User: What surface of the target does this antibody Fv cover?

Reply: It covers a loop near the N-terminus, adjoining strands and a helix of a KTSC domain-containing protein from Betaproteobacteria. All structures and changes in binding here are predictions, not measurements.

User: These are the sequences, numbered sequentially along each chain rather than by an antibody scheme.

Target: MERYRDLSGTSGVTAYAIRADAIDVQFAGGAVYTYTVASAGRTHVRRMQRLARSGSGLSTYIAQHVRGAYAARHEPYGHS

Starting design: VH: EVQLVESGGGVVQPGRSLRLSCAASGFTFSSYFMHWVRQAPGRGLEWVAVINPDGGRTHYVDSVKGRFTISRDNSKNTLYLQMNSLRAEDTAVYFCASAKVFPPPVMGYWGQGTLVTVSS VL: DIQMTQSPSSLSASVGDRVTITCRASQSIDSSLNWYQQKPGKAPNLLIFAASRLQSGVPSRFSGSGSGTEFTLTISSLQPEDFAAYYCLQQYSSPLTFGQGTRLEIK

A model of the two together, with the target as the first chain:
Amino acid sequence: MERYRDLSGTSGVTAYAIRADAIDVQFAGGAVYTYTVASAGRTHVRRMQRLARSGSGLSTYIAQHVRGAYAARHEPYGHS
Amino acid sequence: EVQLVESGGGVVQPGRSLRLSCAASGFTFSSYFMHWVRQAPGRGLEWVAVINPDGGRTHYVDSVKGRFTISRDNSKNTLYLQMNSLRAEDTAVYFCASAKVFPPPVMGYWGQGTLVTVSS
Amino acid sequence: DIQMTQSPSSLSASVGDRVTITCRASQSIDSSLNWYQQKPGKAPNLLIFAASRLQSGVPSRFSGSGSGTEFTLTISSLQPEDFAAYYCLQQYSSPLTFGQGTRLEIK
Repeated sequence: MERYRDLSGTSGVTAYAIRADAIDVQFAGGAVYTYTVASAGRTHVRRMQRLARSGSGLSTYIAQHVRGAYAARHEPYGHS
Repeated sequence: EVQLVESGGGVVQPGRSLRLSCAASGFTFSSYFMHWVRQAPGRGLEWVAVINPDGGRTHYVDSVKGRFTISRDNSKNTLYLQMNSLRAEDTAVYFCASAKVFPPPVMGYWGQGTLVTVSS
Repeated sequence: DIQMTQSPSSLSASVGDRVTITCRASQSIDSSLNWYQQKPGKAPNLLIFAASRLQSGVPSRFSGSGSGTEFTLTISSLQPEDFAAYYCLQQYSSPLTFGQGTRLEIK
């Protein structure tokens, strides 16, 4: 995963991984949410990928447009 | 019930120091971003600083960099603001605010504020 | 730093009126904008986040819109308890910045 720049210093997003038709988003606390073209739609996935690279607005976009539209949620170390 | 209670405000002379505390209850403090926001009398709101949940990352408004330090003690559910080299323009009510980590982390809970007056 | 400019700085309106407050960012902030209400002598309360999302417990007469650089807060039917100051906050990049505020007075 790549480190999310978090230009505001206030994002709950810590890291991301971009794939052709998906994005994985890691939050503080370590949980990882996977958004796919199938679960969230191509337009939203592409915008999330762009926002992830830019370092700001990804958390806001998720709340505004794709809340609950993830394909998978993975609890990291300490939650299994 | 969520509560944030600021303390440590008072009247001090320019150049002196003051330490503010914000005691938190009713939520899992270690899972929240914490902020300080100030408001000069009769003026608008000004964001001052933020600290992430584990305390490892901080950001400040430029006017306080090098003088103010935000910190937290997650074992005591307490947020701090150490204010050094105080200036008259630091006179304000200081609010603490908390932001839940899961998106978006917005300042949703606020204390009632503590007054800091810096005057000769 | 991103500057936030609110308009108007103050206004008077009657109970039942529709009120619109505008906030303009000096550069694009996408939808990373929050609206706060502050009553005299009290802490701010969150109304709107992510430009358009209503905070839990906030009356549905409040709404937000906009993206990029121009944002609006609308109160569809003004109530006596809506007498307050209103602030926008950009949360796109550090330092976070508030607008200068809008004082709403009820006639």

Does binding go down with threonine in place of heavy-chain Arg57, glutamine in place of heavy-chain Phe102 and leucine in place of light-chain Tyr92?

Reply: Yes, predicted binding drops. Originally, heavy-chain Arg57 forms a salt bridge with target Asp6, heavy-chain Phe102 lies against target Phe27 and Tyr33, and light-chain Tyr92 against target Ser56. The mutant has no reliable placement, so no single swap can be blamed.

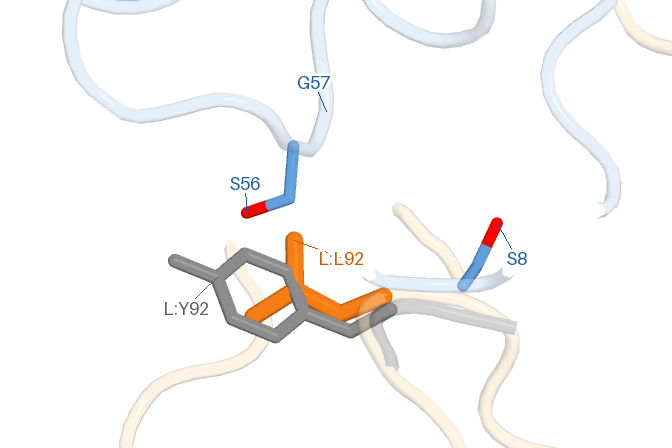
Leucine in place of light-chain Tyr92 near target Ser8, Ser56 and Gly57, with the old side chain gray, the new orange and target residues blue. Throughout, dashed lines are the polar contacts of just the one model drawn; the text counts only contacts that most of the models share.

User: Are glycine in place of light-chain Ser32, leucine in place of light-chain Ala50 and valine in place of light-chain Ser52 likely to be harmful?

Reply: Yes, they are predicted to harm binding. Light-chain Ser52 and the light-chain Ala50 backbone normally hydrogen-bond to target Gln64, while light-chain Ser32 grazes target Thr60. Greasier side chains may suit this polar patch poorly, but the mutant's position is uncertain.

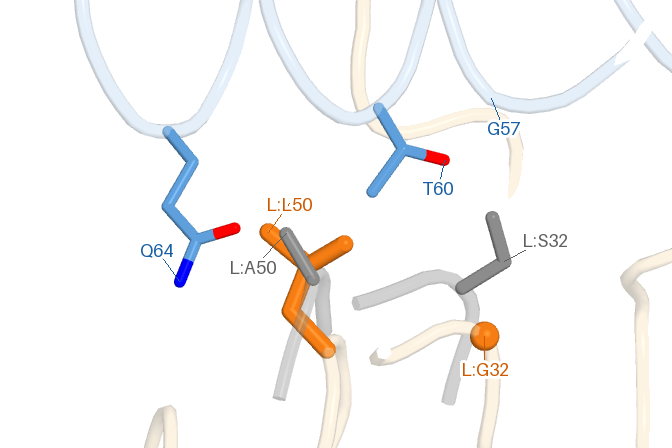
Leucine in place of light-chain Ala50 and glycine in place of light-chain Ser32, near target Thr60 and Gln64.

User: What happens with isoleucine in place of heavy-chain Phe102, arginine in place of heavy-chain Pro105 and glutamine in place of light-chain Ser93?

Reply: Predicted binding weakens. Heavy-chain Pro105 ordinarily rests on target Ser11, and light-chain Ser93 on target Leu7. The new contacts are unclear, though losing proline could loosen CDR-H3.

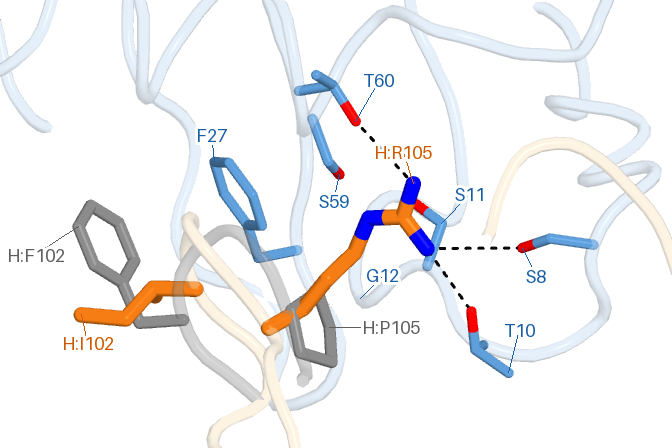
Arginine in place of heavy-chain Pro105 and isoleucine in place of heavy-chain Phe102, near target Ser11, Phe27 and Ser59.

User: Do alanine in place of heavy-chain Phe33, leucine in place of heavy-chain Phe102 and lysine in place of light-chain Arg53 cost us anything?

Reply: Yes, a loss of binding is predicted. Alanine removes the ring covering target Thr10 and Ser11, and lysine shortens the side chain lying along target Gln64. Without a dependable model of the complex, the cause stays open.

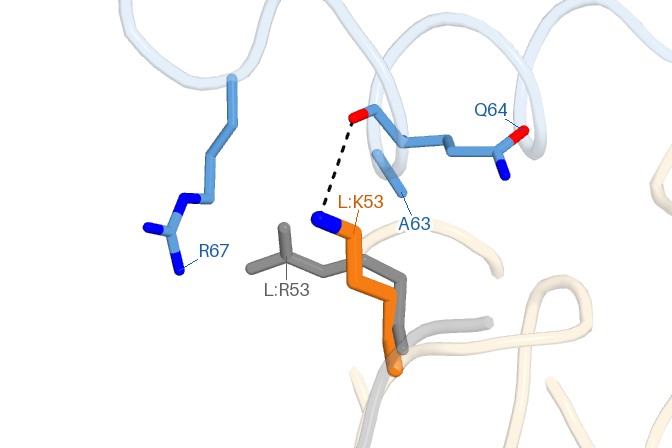
Lysine in place of light-chain Arg53, near target Ala63, Gln64 and Arg67.

User: Suppose we have asparagine in place of light-chain Ser52, serine in place of light-chain Arg53 and arginine in place of light-chain Tyr92. Is it a poorer binder?

Reply: Yes, it is expected to be poorer. These swaps alter both the contacts with target Gln64 and the ring against target Ser56. No clear arrangement emerges to separate their effects.

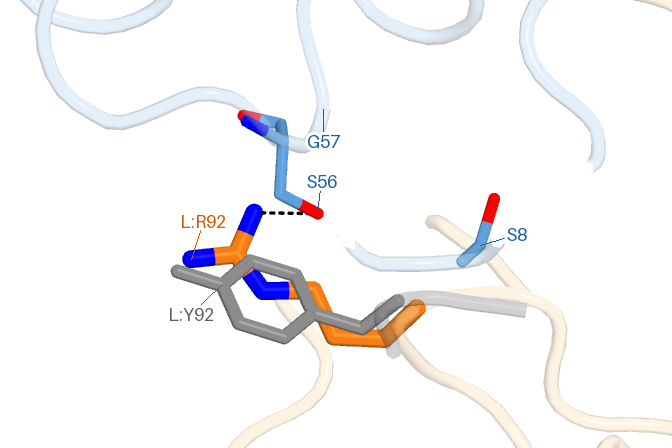
Arginine in place of light-chain Tyr92, near target Ser8, Ser56 and Gly57.

User: With just tyrosine in place of light-chain Leu96, does binding go down?

Reply: Yes, computed binding falls. The leucine sits against target Thr10, which heavy-chain Val50 and light-chain Gln91 also enclose. The mutant cannot be placed with confidence, but a large ring plausibly overfills that space.

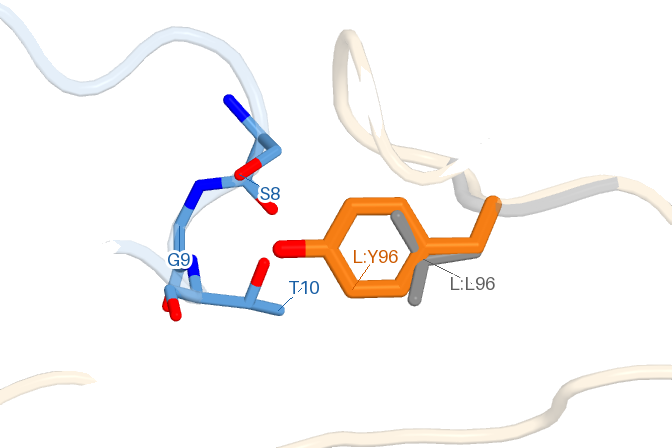
Tyrosine in place of light-chain Leu96, overlaid on the earlier design's pose near target Ser8, Gly9 and Thr10.

User: Is it likely harmful to put phenylalanine in place of heavy-chain Pro105, glycine in place of light-chain Ser31 and threonine in place of light-chain Ser94?

Reply: Yes, harm is predicted. Glycine lacks the hydroxyl for bonding to target Gln64, and threonine adds a branch where the light-chain backbone pairs with that of target Leu7. These, or the bulky ring near target Ser11, might interfere; the mutant's contacts are unresolved.

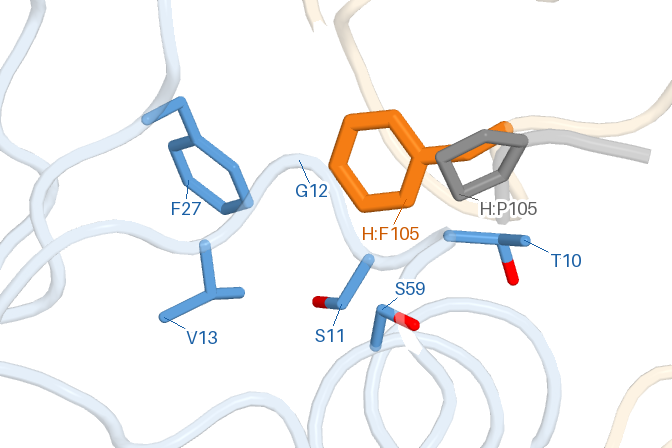
Phenylalanine in place of heavy-chain Pro105, near target Thr10, Ser11 and Ser59.

User: What happens with arginine in place of heavy-chain Asn52, tyrosine in place of heavy-chain Phe102 and isoleucine in place of heavy-chain Val106?

Reply: Predicted binding improves, and this mutant becomes the best design so far. The arginine just reaches target Asp6, an opposite charge, where asparagine has no lasting contact. Tyrosine stays against target Phe27 and Tyr33, and isoleucine, like valine, has no steady partner. Nearby, heavy-chain Val101 gains target Phe27 and heavy-chain Pro103 gains target Ile62, while heavy-chain Pro105 leaves target Ser11. CDR-H3 may sit more snugly, but the credit belongs to the set.

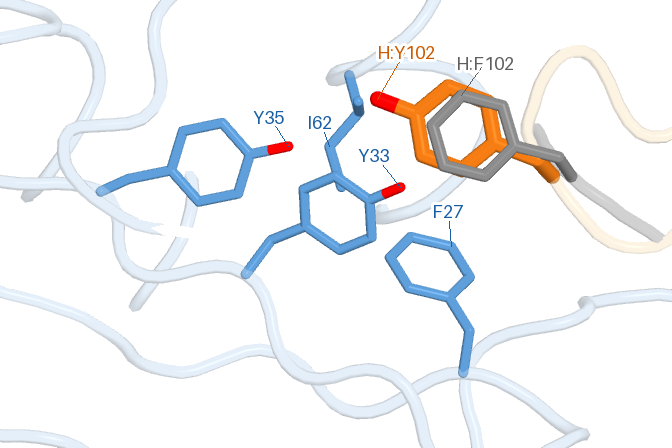
Tyrosine in place of heavy-chain Phe102, near target Phe27, Tyr33, Tyr35 and Ile62.

User: From there, do phenylalanine in place of heavy-chain Tyr102, asparagine in place of light-chain Ser32 and valine in place of light-chain Arg53 cost anything?

Reply: Yes, the predicted loss is large. The swaps alter contacts with target Phe27 and Tyr33, a hydrogen bond to target Thr60 and packing along target Gln64. The mutant finds no convincing fit, leaving the responsible swap unknown.

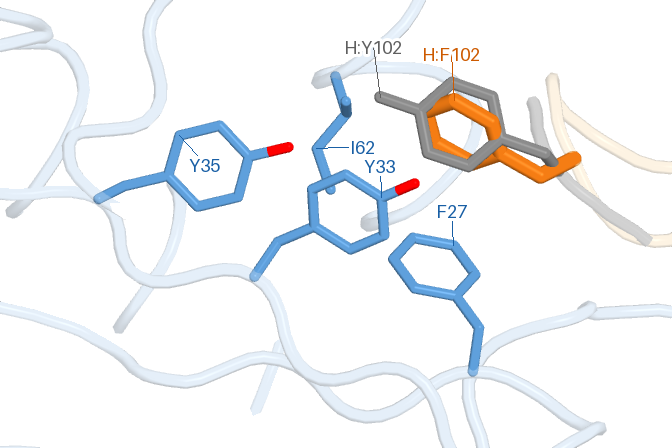
Phenylalanine in place of heavy-chain Tyr102, near target Phe27, Tyr33 and Ile62.

User: Would isoleucine in place of heavy-chain Phe33 make a poorer binder?

Reply: No, it is modelled as about equally good. Isoleucine only brushes target Thr10, Ser11 and Gly12, so the ring's closer contact seems dispensable. Heavy-chain Pro105 picks up target Thr60, while light-chain Ala50 and Arg53 lose contacts with target Gln64. The swap is not kept.

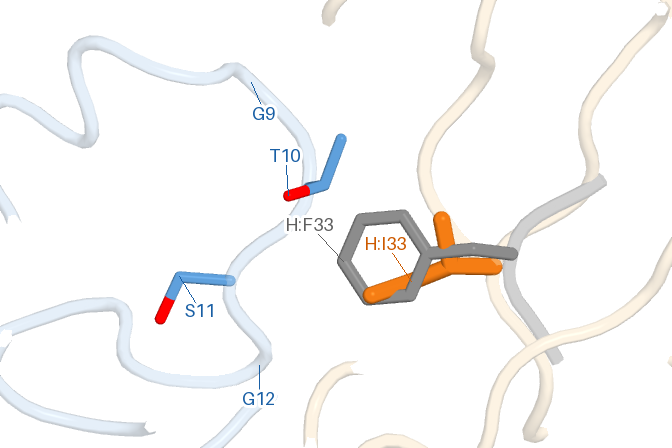
Isoleucine in place of heavy-chain Phe33, near target Thr10, Ser11 and Gly12.

User: Does binding go down with only valine in place of light-chain Arg53?

Reply: Yes, predicted binding falls sharply, with no trustworthy placement. Removing the like charge near target Arg67 might seem helpful, but arginine's long side chain along target Gln64 apparently matters more. This swap could account for the earlier large loss too.

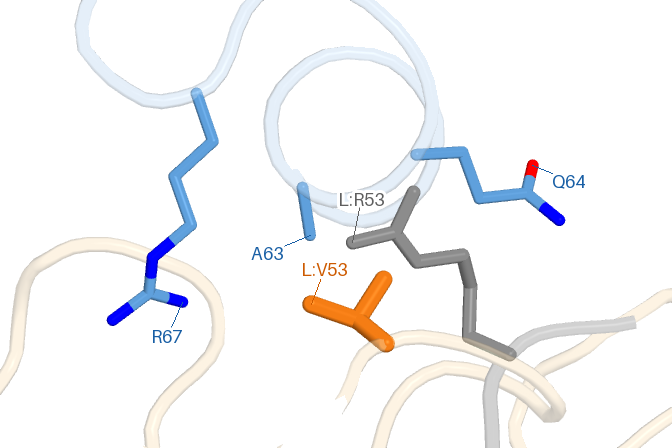
Valine in place of light-chain Arg53, near target Ala63, Gln64 and Arg67.

User: Is valine in place of light-chain Arg53 likely harmful alongside methionine in place of heavy-chain Pro105 and glycine in place of light-chain Ser31?

Reply: Yes, predicted binding is worse than in the best design so far, though less drastically. Valine hardly reaches target Gln64, and glycine loses serine's hydrogen bond to it. Methionine gives up proline's contact with target Ser59, which heavy-chain Pro104 picks up, and heavy-chain Pro103 leaves target Phe27, Ser59 and Ile62. The contacts don't explain the smaller loss.

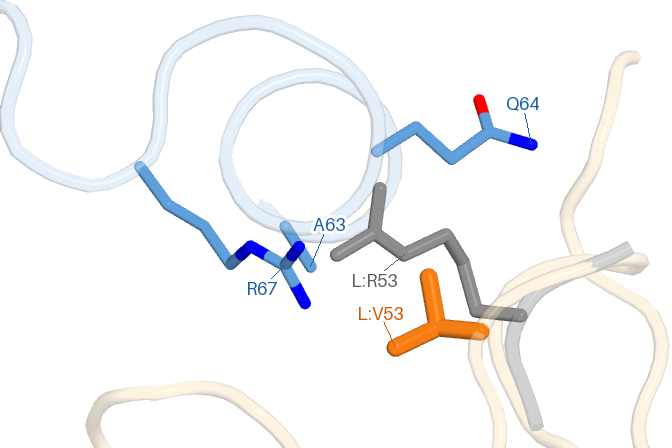
Valine in place of light-chain Arg53 in the combined mutant, near target Ala63, Gln64 and Arg67.

User: What happens with isoleucine in place of heavy-chain Phe33, lysine in place of heavy-chain Gly108 and asparagine in place of light-chain Ser32?

Reply: Computed binding improves, making this the best design so far. Asparagine keeps the hydrogen bond to target Thr60 and adds packing there. Light-chain Arg53 gains a bond to the target Ala63 backbone, while light-chain Ala50 loses its bond to target Gln64. Isoleucine, neutral alone, again touches lightly, and lysine has no steady contact. A closer fit to the helix is plausible, but asparagine's share is not isolated.

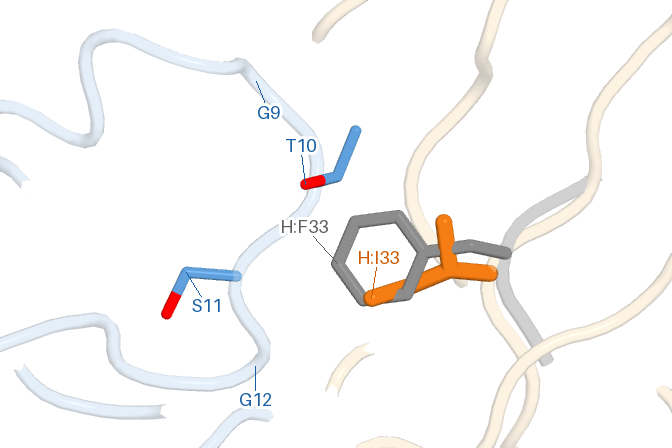
Isoleucine in place of heavy-chain Phe33 in the combined mutant, near target Thr10, Ser11 and Gly12.

User: Does adding arginine in place of light-chain Ser93 cost anything?

Reply: No, predicted binding gains, and this is now the best design so far. Both side chains lie against target Leu7 and no new bond appears, so the contacts leave the gain unexplained.

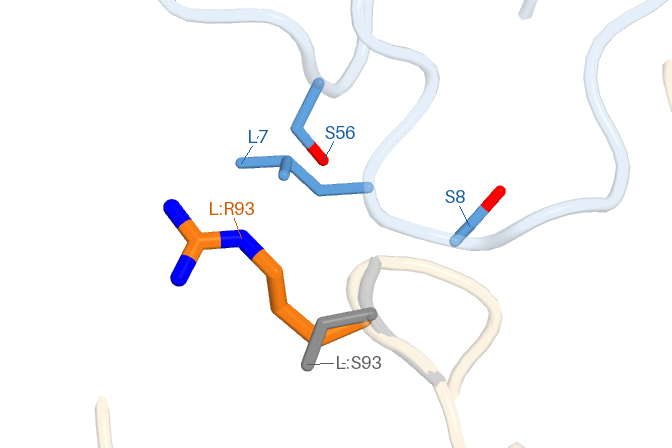
Arginine in place of light-chain Ser93, near target Leu7, Ser8 and Ser56.

User: Suppose leucine is in place of heavy-chain Tyr102. Is the binder poorer?

Reply: No, it is predicted to be about as good. Leucine still meets target Phe27 and Tyr33, although heavy-chain Val101 loses target Phe27. In this design, hydrophobic bulk seems sufficient without a ring. Tyrosine stays.

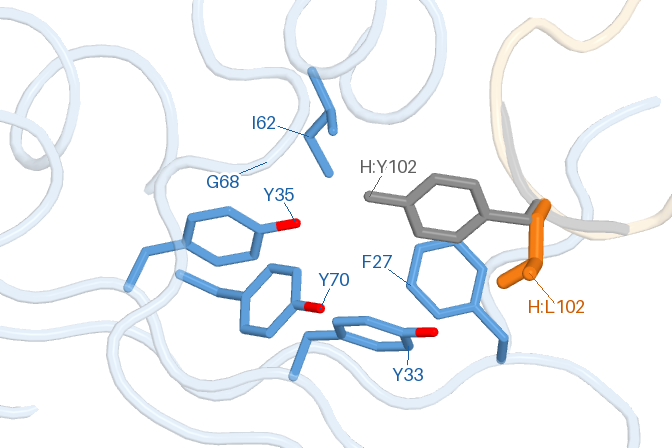
Leucine in place of heavy-chain Tyr102, near target Phe27, Tyr33 and Ile62.

User: Does binding go down with valine in place of heavy-chain Arg57, lysine in place of heavy-chain Pro105 and threonine in place of light-chain Tyr92?

Reply: Yes, modelled binding drops steeply. By now the arginine bonds to the target Arg5 backbone, the proline rests on target Ser59 and Thr60, and the tyrosine on target Ser56. Any of these could be lost, but the mutant's placement is too uncertain to tell.

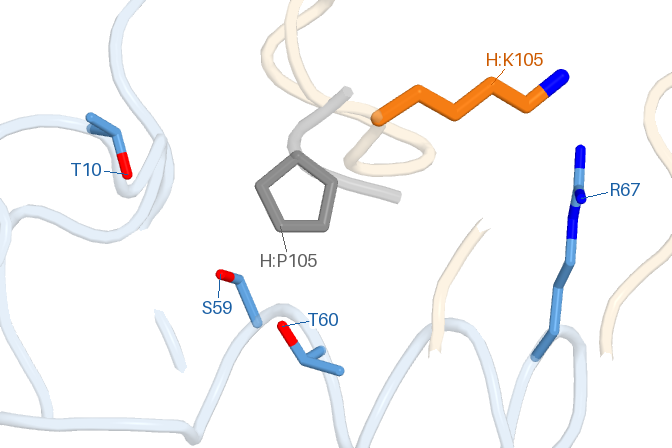
Lysine in place of heavy-chain Pro105, near target Ser59, Thr60 and Arg67.

User: Is leucine in place of heavy-chain Val50 likely to be harmful?

Reply: Yes, it is predicted to be very harmful. Leucine meets target Gly9 instead of Thr10. Heavy-chain His35 also loses target Thr10, and heavy-chain Val101 loses target Gly12 and Phe27. Heavy-chain Ile33 gains target Thr10, and heavy-chain Arg52 and Arg57 form new bonds to the target backbone, without compensating. One extra carbon probably displaces a closely fitted loop.

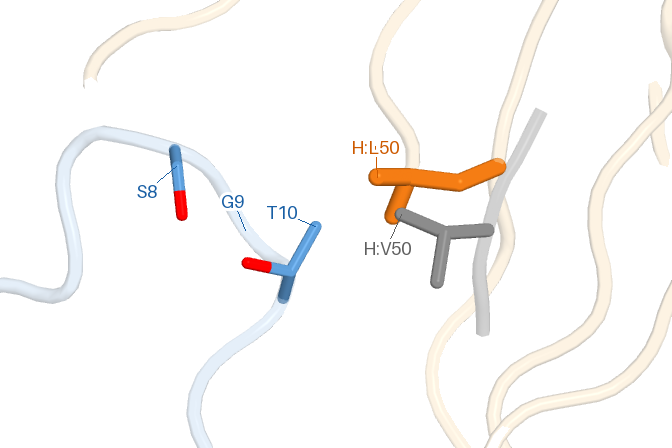
Leucine in place of heavy-chain Val50, near target Ser8, Gly9 and Thr10.

User: What happens with alanine in place of light-chain Ser31, tyrosine in place of light-chain Asn32 and isoleucine in place of light-chain Ser94?

Reply: Predicted binding gets much weaker. Light-chain Ser31 only skims the helix, but light-chain Asn32 bonds to target Thr60 and light-chain Ser94 fits against target Leu7 and Ser8. Bulkier residues may crowd these spots, though no credible complex shows it.

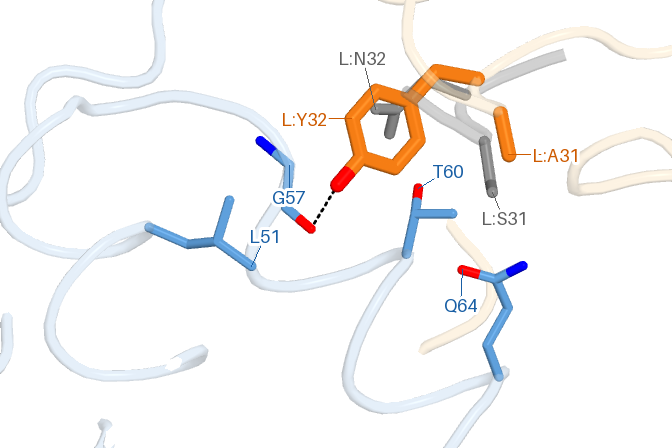
Tyrosine in place of light-chain Asn32 and alanine in place of light-chain Ser31, near target Gly57, Thr60 and Gln64.

User: Which design is best overall?

Reply: The one carrying heavy-chain Ile33, Arg52, Tyr102, Ile106 and Lys108 with light-chain Asn32 and Arg93. It is predicted to bind far better than the start, with moderate confidence in its interface.

Final design: VH: EVQLVESGGGVVQPGRSLRLSCAASGFTFSSYIMHWVRQAPGRGLEWVAVIRPDGGRTHYVDSVKGRFTISRDNSKNTLYLQMNSLRAEDTAVYFCASAKVYPPPIMKYWGQGTLVTVSS VL: DIQMTQSPSSLSASVGDRVTITCRASQSIDSNLNWYQQKPGKAPNLLIFAASRLQSGVPSRFSGSGSGTEFTLTISSLQPEDFAAYYCLQQYRSPLTFGQGTRLEIK

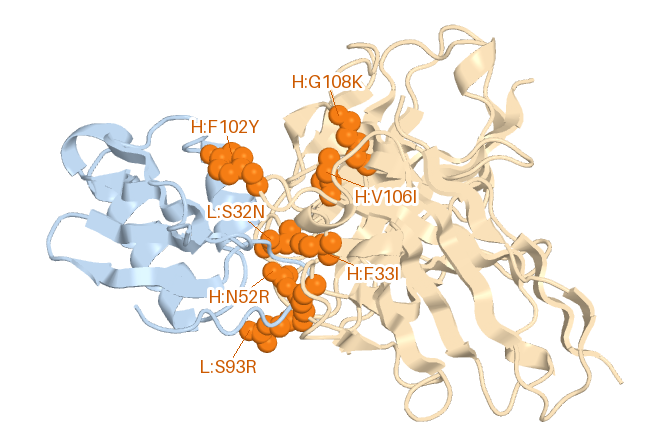
The final complex, with the target pale blue, the binder pale orange and side chains that differ from the start as orange spheres.

User: What does this target want from a binder?

Reply: The predictions favor a close fit around target Thr10, made by heavy-chain His35 and Val50 with light-chain Gln91 and Leu96. Target Phe27 and Tyr33 take a sizeable hydrophobic side chain at heavy-chain 102, either tyrosine or leucine, followed by prolines against the helix. That helix suits long, polar light-chain Arg53 at target Gln64 and light-chain Asn32 at target Thr60. Heavy-chain Arg52 ends up salt-bridged to target Asp6, and arginine is favored at light-chain 93, beside target Leu7.

The clearest things to avoid are extra bulk at heavy-chain 50 or light-chain 96, and valine at light-chain 53. The predictions also lean toward keeping heavy-chain Arg57 and Pro105 and light-chain Tyr92 and Ser94, though these change only in combination with other swaps.